The target was a polyhydroxyalkanoic acid system family protein from an unclassified Sphingomonas.

Target sequence: MTEPIRIDLPHQLGTAGARARVDGAMADIERRLPAAKLADRRWAGDTLFVTVEMMGQKLATRADIHDSRVHLEIELPAILALFASRIREKIAKEGPKLLA

Starting nanobody, numbered sequentially along the chain: EVQLVESGGGLVQPGGSLRLSCAASGFTILDYPVAWFRQAPGKEREGVSGINARSGVTYYADSVKGRFTISSDNAKNTVYLQMNSLRPEDTAVYYCARLELELGPFSYTLEATYWGKGTLVTVSS

Co-folded model of the target and the binder:
Amino acid sequence: MTEPIRIDLPHQLGTAGARARVDGAMADIERRLPAAKLADRRWAGDTLFVTVEMMGQKLATRADIHDSRVHLEIELPAILALFASRIREKIAKEGPKLLA
Amino acid sequence: EVQLVESGGGLVQPGGSLRLSCAASGFTILDYPVAWFRQAPGKEREGVSGINARSGVTYYADSVKGRFTISSDNAKNTVYLQMNSLRPEDTAVYYCARLELELGPFSYTLEATYWGKGTLVTVSS
């Protein structure tokens, strides 16, 4: 098992605003990517757990919502871990746009 | 021109060892993960092991964990697969391939875009 990707995404929405934005993003993913499935989606306090299933792969994700940042942890399937740096860079680049 | 050339295959008894080499040219193995695949007669090609030489991250299929070790020599632009405790079910043509990941806004594609011609490994009594 490889180490999960850990990344902090800054924002200025506050906890409630960021939580709402993350919920909206989940709905957008389901609408725009019918091949992707969001399994086991649940909130525990200000932490979102979700598994993204696509093309036979499962990516277990947790998002911890804070006042000025979202902490993401993403478990990659072993083969995708070979590309962890590229995946982390993509999320770091695109994630803050979601929270802007 | 991108090329991958496998070598080191042969005939070995069960329990024996072989080391395969994958010499890459036309790209640096520091920029693209390289993986070993195998195809036994009558079966589909399957992934065996992979390495990202820049990060050191490795991948192993469950069927080979603890028996096979992937490594690289970056100065020689070459990836190795050390195969120990070989079993008859390891008999296959072994290929090395360059892996590519394409990332879209909401999608990804993992491909093996360049392949070697393969090297035969036979494990037999």

All structures and changes in binding described here were predicted, not measured.

The first step built P33R/V57E/Y59H/L99S from the starting design, the initial incumbent, and gave a much weaker predicted binder. Binder P33, V57, Y59 and L99 had together covered the target's helical patch of A78, I79, A81, L82 and F83. Charged and polar replacements probably suited this nonpolar surface poorly, but the variant could not be placed reliably.

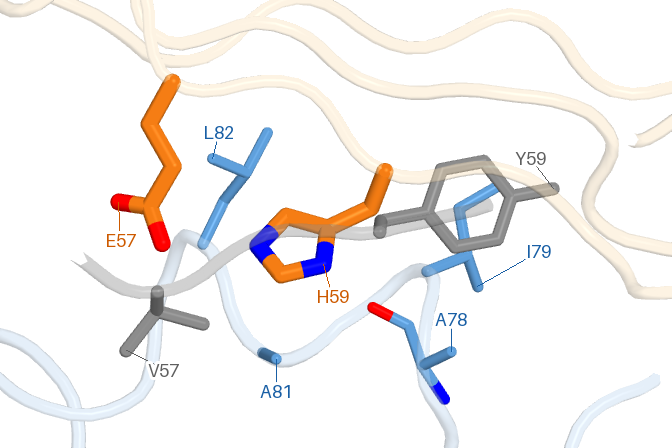
Y59H and V57E are shown by target A78, I79, A81 and L82, with old side chains gray, new ones orange and target residues blue. Here and below, any dashes link polar atoms that lie close in one sampled model; the text goes by what most predictions agree on, which may be fewer bonds.

The G50I/V57Y/Y59F variant performed far worse than the incumbent in the prediction, and its position was uncertain. Binder G50 had grazed target L82, and V57 had rested on target A81 and L82. Larger side chains may have crowded that spot, although the loss of the Y59 hydroxyl could also have mattered.

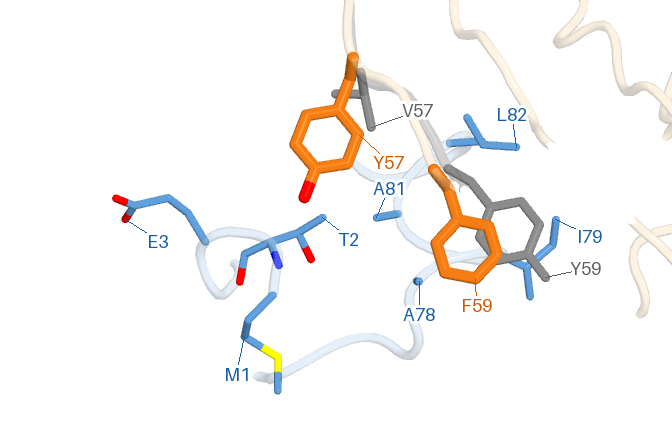
Y59F and V57Y are overlaid on the earlier pose near target A78, I79, A81 and L82.

With P33W/V57M/L99W/E100L, engagement with the target was expected to be severely impaired. Binder P33 and L99 had both met target F83, with E100 at its edge. No dependable pose emerged, suggesting that the tryptophans were too large despite their hydrophobic character.

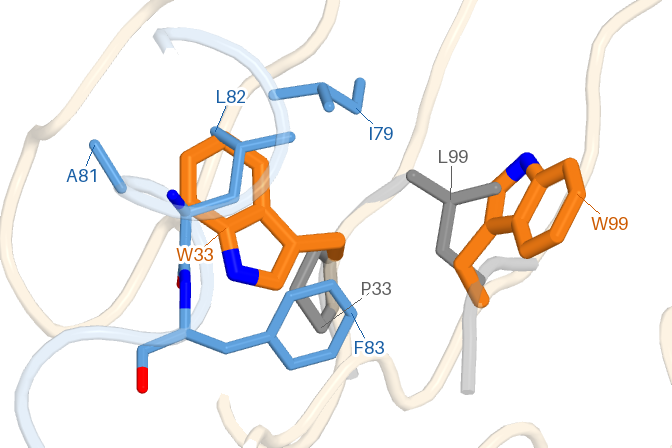
L99W and P33W are overlaid on the earlier pose near target I79, L82 and F83.

Given Y59W/E100H/Y108K, binding was expected to diminish. Binder Y108 had lain against target M54 and L80, and lysine put a charge in place of a ring suited to those nonpolar neighbors. The new contacts were uncertain, and no single mutation could be blamed.

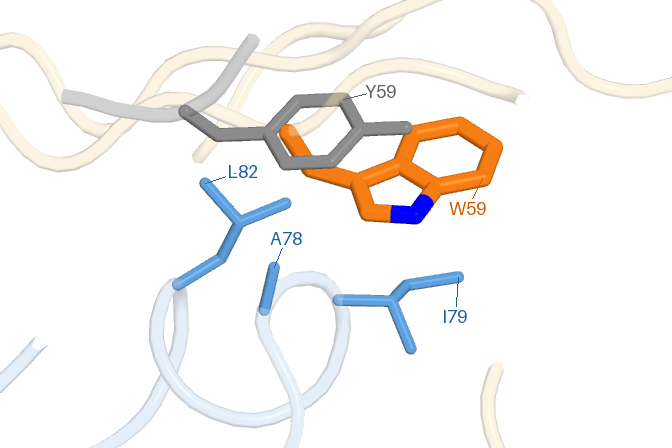
Y59W is shown with target A78, I79 and L82.

P33F/V57F/L103N/Y108Q yielded a binder predicted to grip far less firmly, with no trustworthy pose. Binder L103 had leaned on target K90, and Y108 on target M54 and L80. The amides offered less nonpolar surface, while the rings at binder positions 33 and 57 may have lacked room.

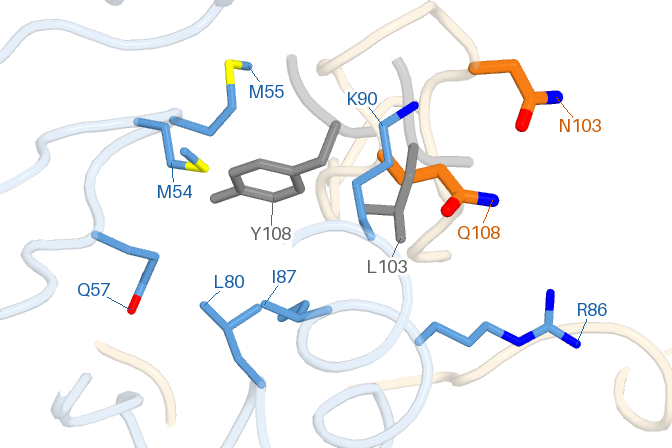
Y108Q and L103N are shown with target M54, L80, I87 and K90.

The G50A/V57A/P105E variant was the stronger predicted binder and became the incumbent. The methyl group of binder A50 packed against target L82, which glycine had only grazed, and A57 kept its L82 contact while releasing target A81. Binder E105 came just within reach of the oppositely charged target R32. Elsewhere, binder Y108 gained target M55, and Y59 lost target L82. A closer fit around L82 plausibly helped, but the mutations were not tested separately.

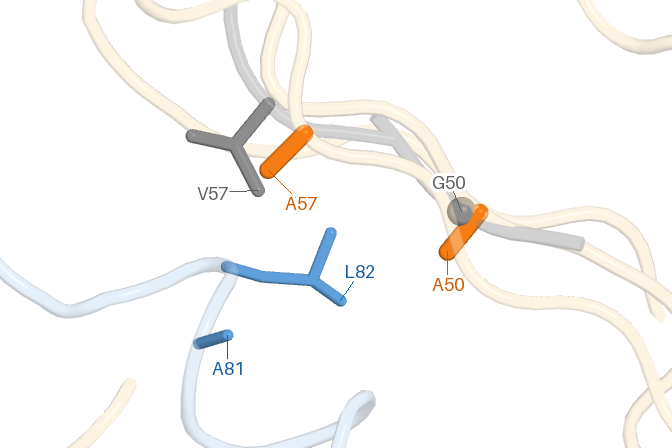
V57A and G50A are shown with target A81 and L82.

The modelled A50D/L101Y/Y108S variant performed far worse than the new incumbent and had no clear placement. Binder L101 had contacted target F83 and I87, and Y108 had covered target M55 and L80. Removing the Y108 ring and introducing a charge beside target L82 were both likely costs.

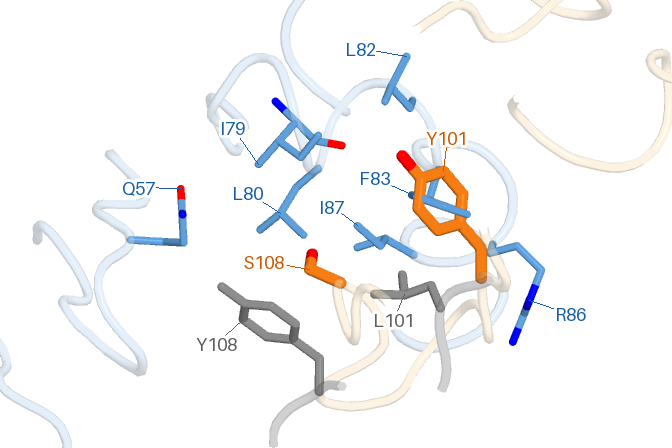
Y108S and L101Y are overlaid on the earlier pose near target L80, F83, R86 and I87.

If the binder took on P33M alone, its engagement was predicted to be greatly impaired. The compact proline in CDR1 had fitted against target L82 and F83, whereas methionine left the pose in doubt. As with arginine, tryptophan and phenylalanine earlier, the site seemed too tight for a large side chain.

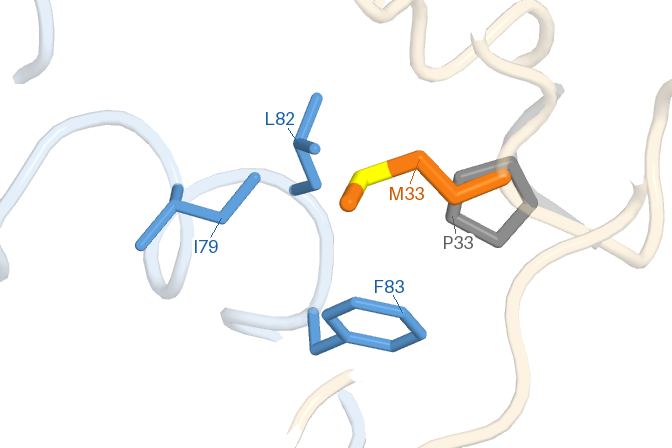
P33M is overlaid on the earlier pose near target I79, L82 and F83.

Given L101D/Y108W/L110G, expected binding fell sharply. The pose shifted, and binder D101 kept target F83 but lost target I87 and the backbone hydrogen bond to target R86. Binder W108 traded target M55 and L80 for I79, while G110 gave up the leucine's packing on target I79 and F83. Poorer nonpolar cover for F83 probably contributed.

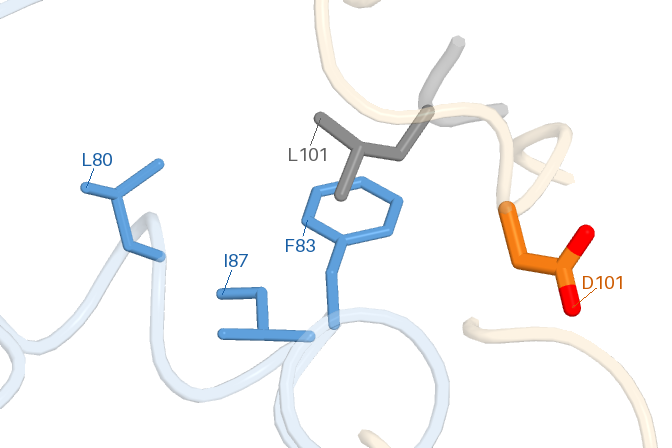
L101D is shown with target L80, F83 and I87.

N52L/Y59A/L103R/F106Y yielded a far looser computed grip and no reliable structure. Binder N52 had hydrogen-bonded to the backbone of target L82, which a leucine side chain cannot do. Binder L103 had lain among target R86, I87 and K90, where arginine risked charge repulsion. The other mutations removed the ring over target A78 and I79 and added a hydroxyl to the ring facing target I29, R32 and L33.

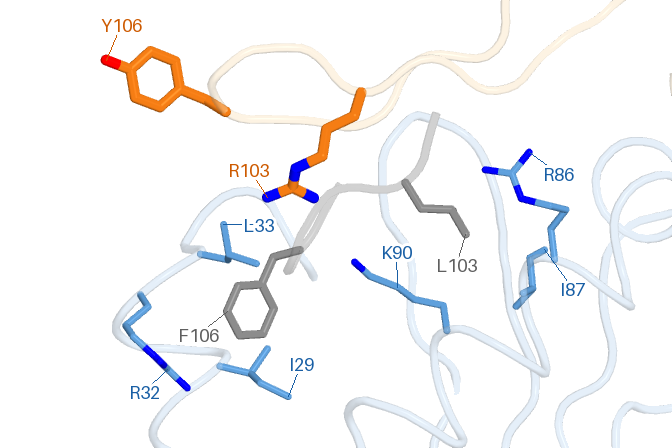
F106Y and L103R are overlaid on the earlier pose near target I29, R32, L33, R86 and K90.

The L101I variant, built next, was predicted to bind more strongly and replaced the incumbent. Isoleucine kept target F83 but lost target I87 and the backbone hydrogen bond to target R86. Meanwhile, binder F106 gained target A36, V52 and M54. The benefit thus appeared indirect: branching nearer the backbone may have adjusted CDR3 so that F106 sat more snugly.

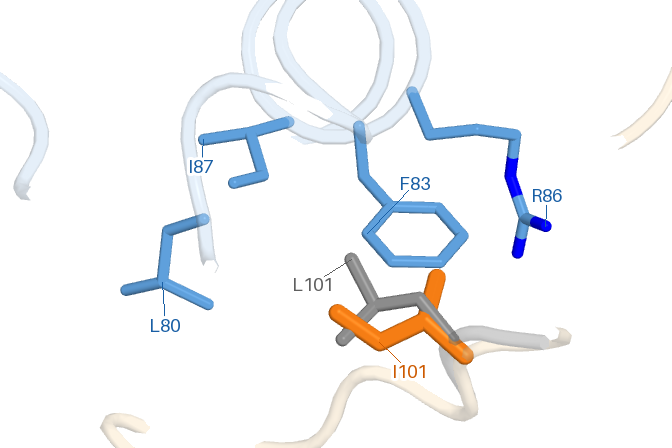
L101I is shown with target L80, F83, R86 and I87.

Against the target, S107R was computed to perform worse than the incumbent. Binder S107 had brushed target M54 and M55, but arginine found no lasting partner. Its neighbor F106 also lost target A36, V52 and M54, again suggesting that the seating of this ring depended on the surrounding loop.

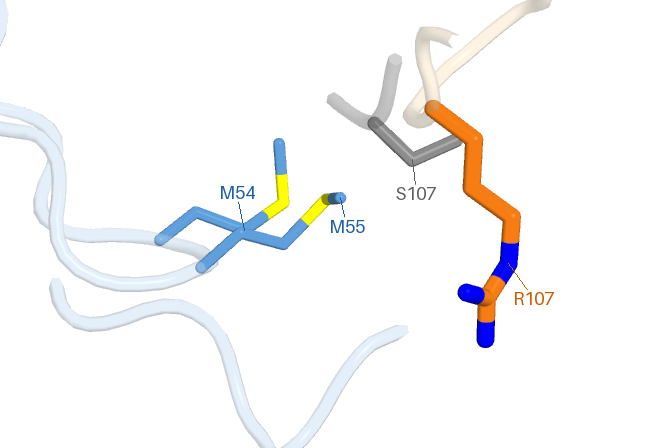
S107R is shown with target M54 and M55.

With P33Y/Y59I/L99W/I101F, predicted engagement was badly impaired. Binder P33, L99 and I101 had all bordered target F83, and aromatic replacements probably overfilled that space, although the pose was too uncertain to show it.

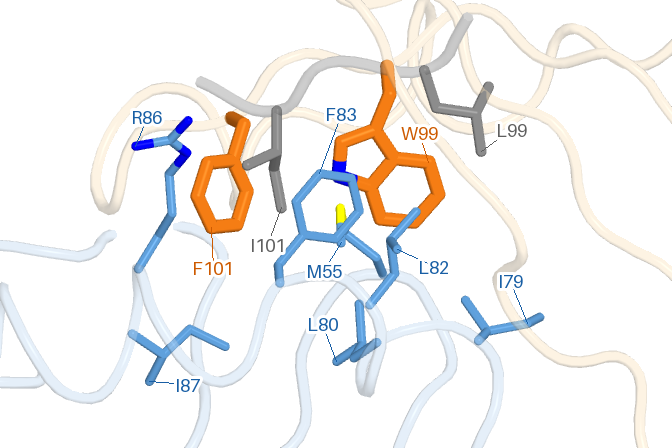
I101F and L99W are shown with target L80, L82, F83 and I87.

Given I29V/P33T/S55E/S107R, binding was expected to improve, and all four mutations were carried forward. Binder T33 preserved the packing on target L82 and F83 and added a hydrogen bond to the L82 backbone, which proline could not donate. Unlike the shorter serine, binder E55 reached target A84 and S85, hydrogen-bonding to the latter's backbone and side chain. Binder L99 also settled against target F83.

Binder V29 made no steady contact, and R107 only skimmed target M54 and M55. Since S107R had been unfavorable alone, the new hydrogen bonds offered the likeliest explanation, though their effect was not isolated.

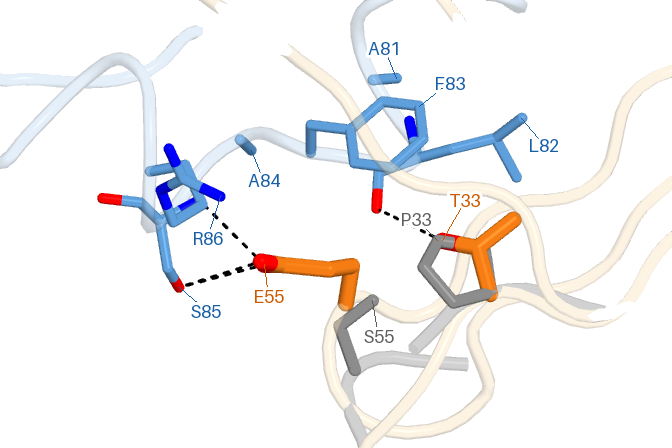
S55E and P33T are shown with target L82, F83, A84 and S85.

A57I yielded a binder predicted to hold on far less firmly than this incumbent. Isoleucine touched target A81 and L82, as alanine by now did, and binder Y59 regained target L82. However, binder E55 lost its packing on target A84 and S85 and its bond to the S85 backbone. The added bulk may have pushed that part of CDR2 away.

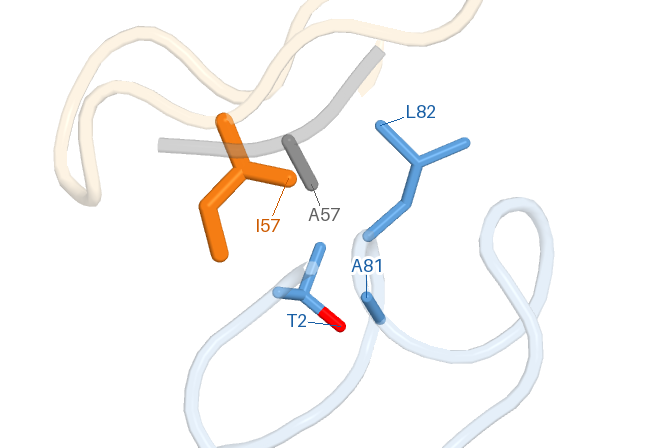
A57I is shown with target T2, A81 and L82.

Built from the same incumbent, A50L/T58R/L103E/L110V was much the weaker predicted binder. It adopted a different pose, with binder L50 on target L82 and F83, V110 on target M54, M55 and F83, and R58 out of steady contact. Binder E103 formed a salt bridge with target R86, replacing the leucine's packing on target R86, I87 and K90. Neither this nor a new backbone hydrogen bond to target M55 apparently compensated for the lost arrangement.

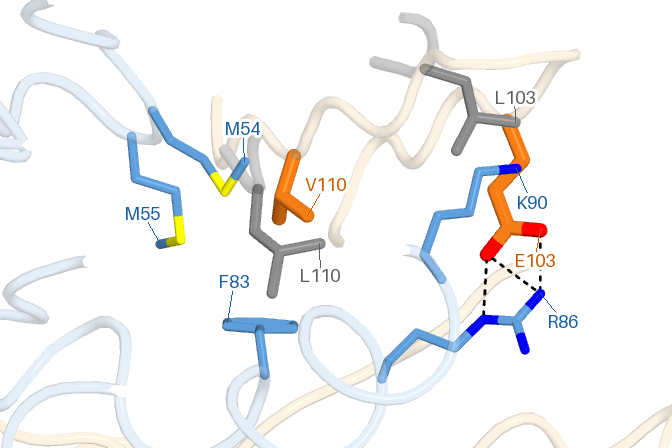
L110V and L103E are shown by target M54, M55, F83 and R86, with the old binder overlaid on the new pose.

The G104L variant performed worse than the incumbent in the calculation. Glycine had lightly touched target K90, while leucine made no stable contact. Binder E105, F106 and Y108 lost target L33, A36 and Q57, respectively, so the loop may have relied on glycine's backbone freedom.

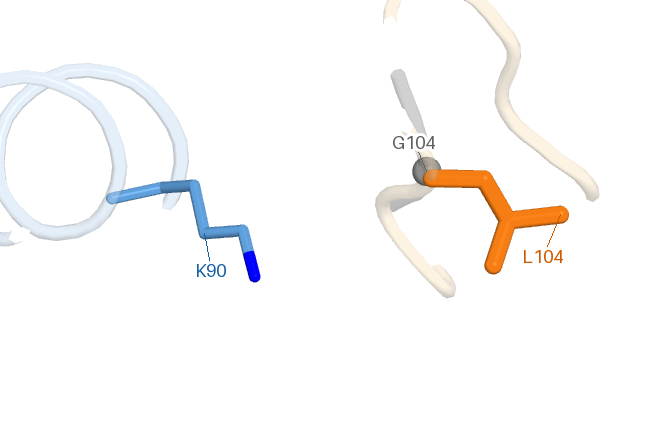
G104L is shown with target K90.

If the binder took on L110Y, its engagement was predicted to suffer. Tyrosine met target I79 and F83 just as leucine had, and the only loss was between binder Y108 and target Q57. The contacts did not clearly explain the decline.

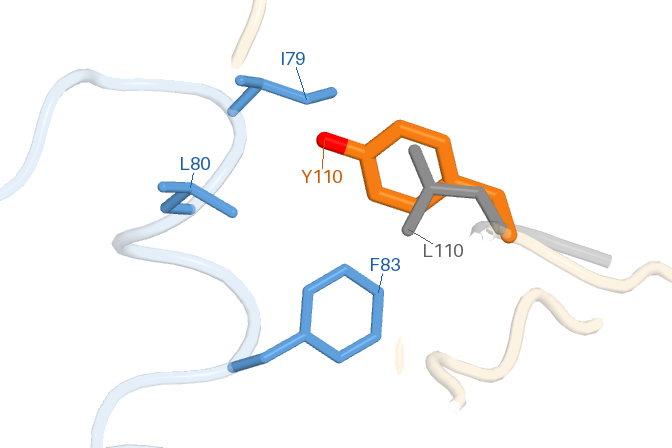
L110Y is shown with target I79, L80 and F83.

Given I101V/E105M/L110K, expected binding was greatly diminished, and no credible pose remained. Binder E105 had formed a salt bridge with target R32, which methionine could not sustain. Lysine brought a charge to the position covering target I79 and F83, and valine shortened another partner of F83. Any of these could have contributed.

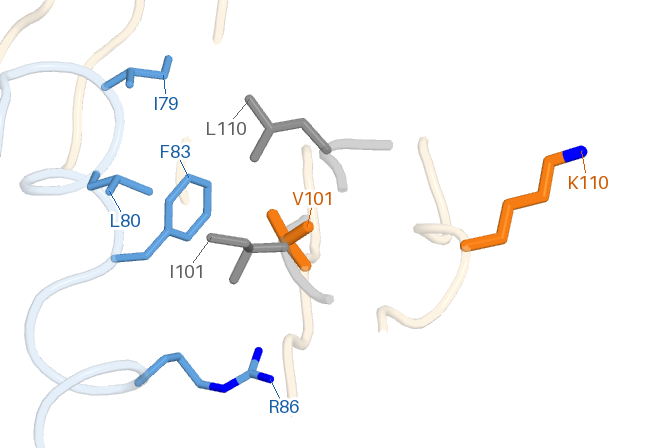
I101V and L110K are overlaid on the earlier pose near target I79, L80, F83 and R86.

The best design carried I29V/P33T/G50A/S55E/V57A/L101I/P105E/S107R. It had a confidently modelled interface and was predicted to bind far better than the starting nanobody.

Final sequence: EVQLVESGGGLVQPGGSLRLSCAASGFTVLDYTVAWFRQAPGKEREGVSAINAREGATYYADSVKGRFTISSDNAKNTVYLQMNSLRPEDTAVYYCARLEIELGEFRYTLEATYWGKGTLVTVSS

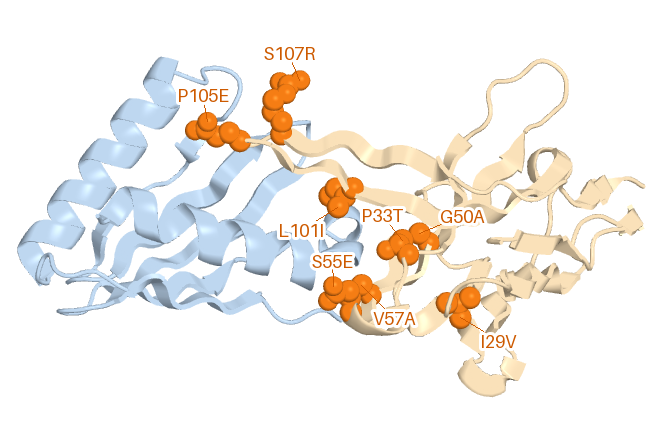
The final complex is shown with the target pale blue, the binder pale orange and side chains that differ from the start as orange spheres.

The predictions favored a binder that surrounded target L82 and F83 closely, with small residues at binder positions 33, 50 and 57 and aliphatic ones at 99, 101 and 110. Binder T33, N52 and E55 added hydrogen bonds along that helix, and E105 paired with target R32. Aromatic rings belonged farther out: binder Y59 on target A78 and I79, F106 on the patch around target L33 and V52, and Y108 on target M54, M55 and L80. Keeping binder L103 against target R86, I87 and K90, with glycine next in the loop, was also favored. The predictions argued against bulk at binder positions 33 and 57 and tyrosine at 110. Less certainly, because those mutations came in groups, they also disfavored large residues at 50 and 99 and charges facing the target's nonpolar patch.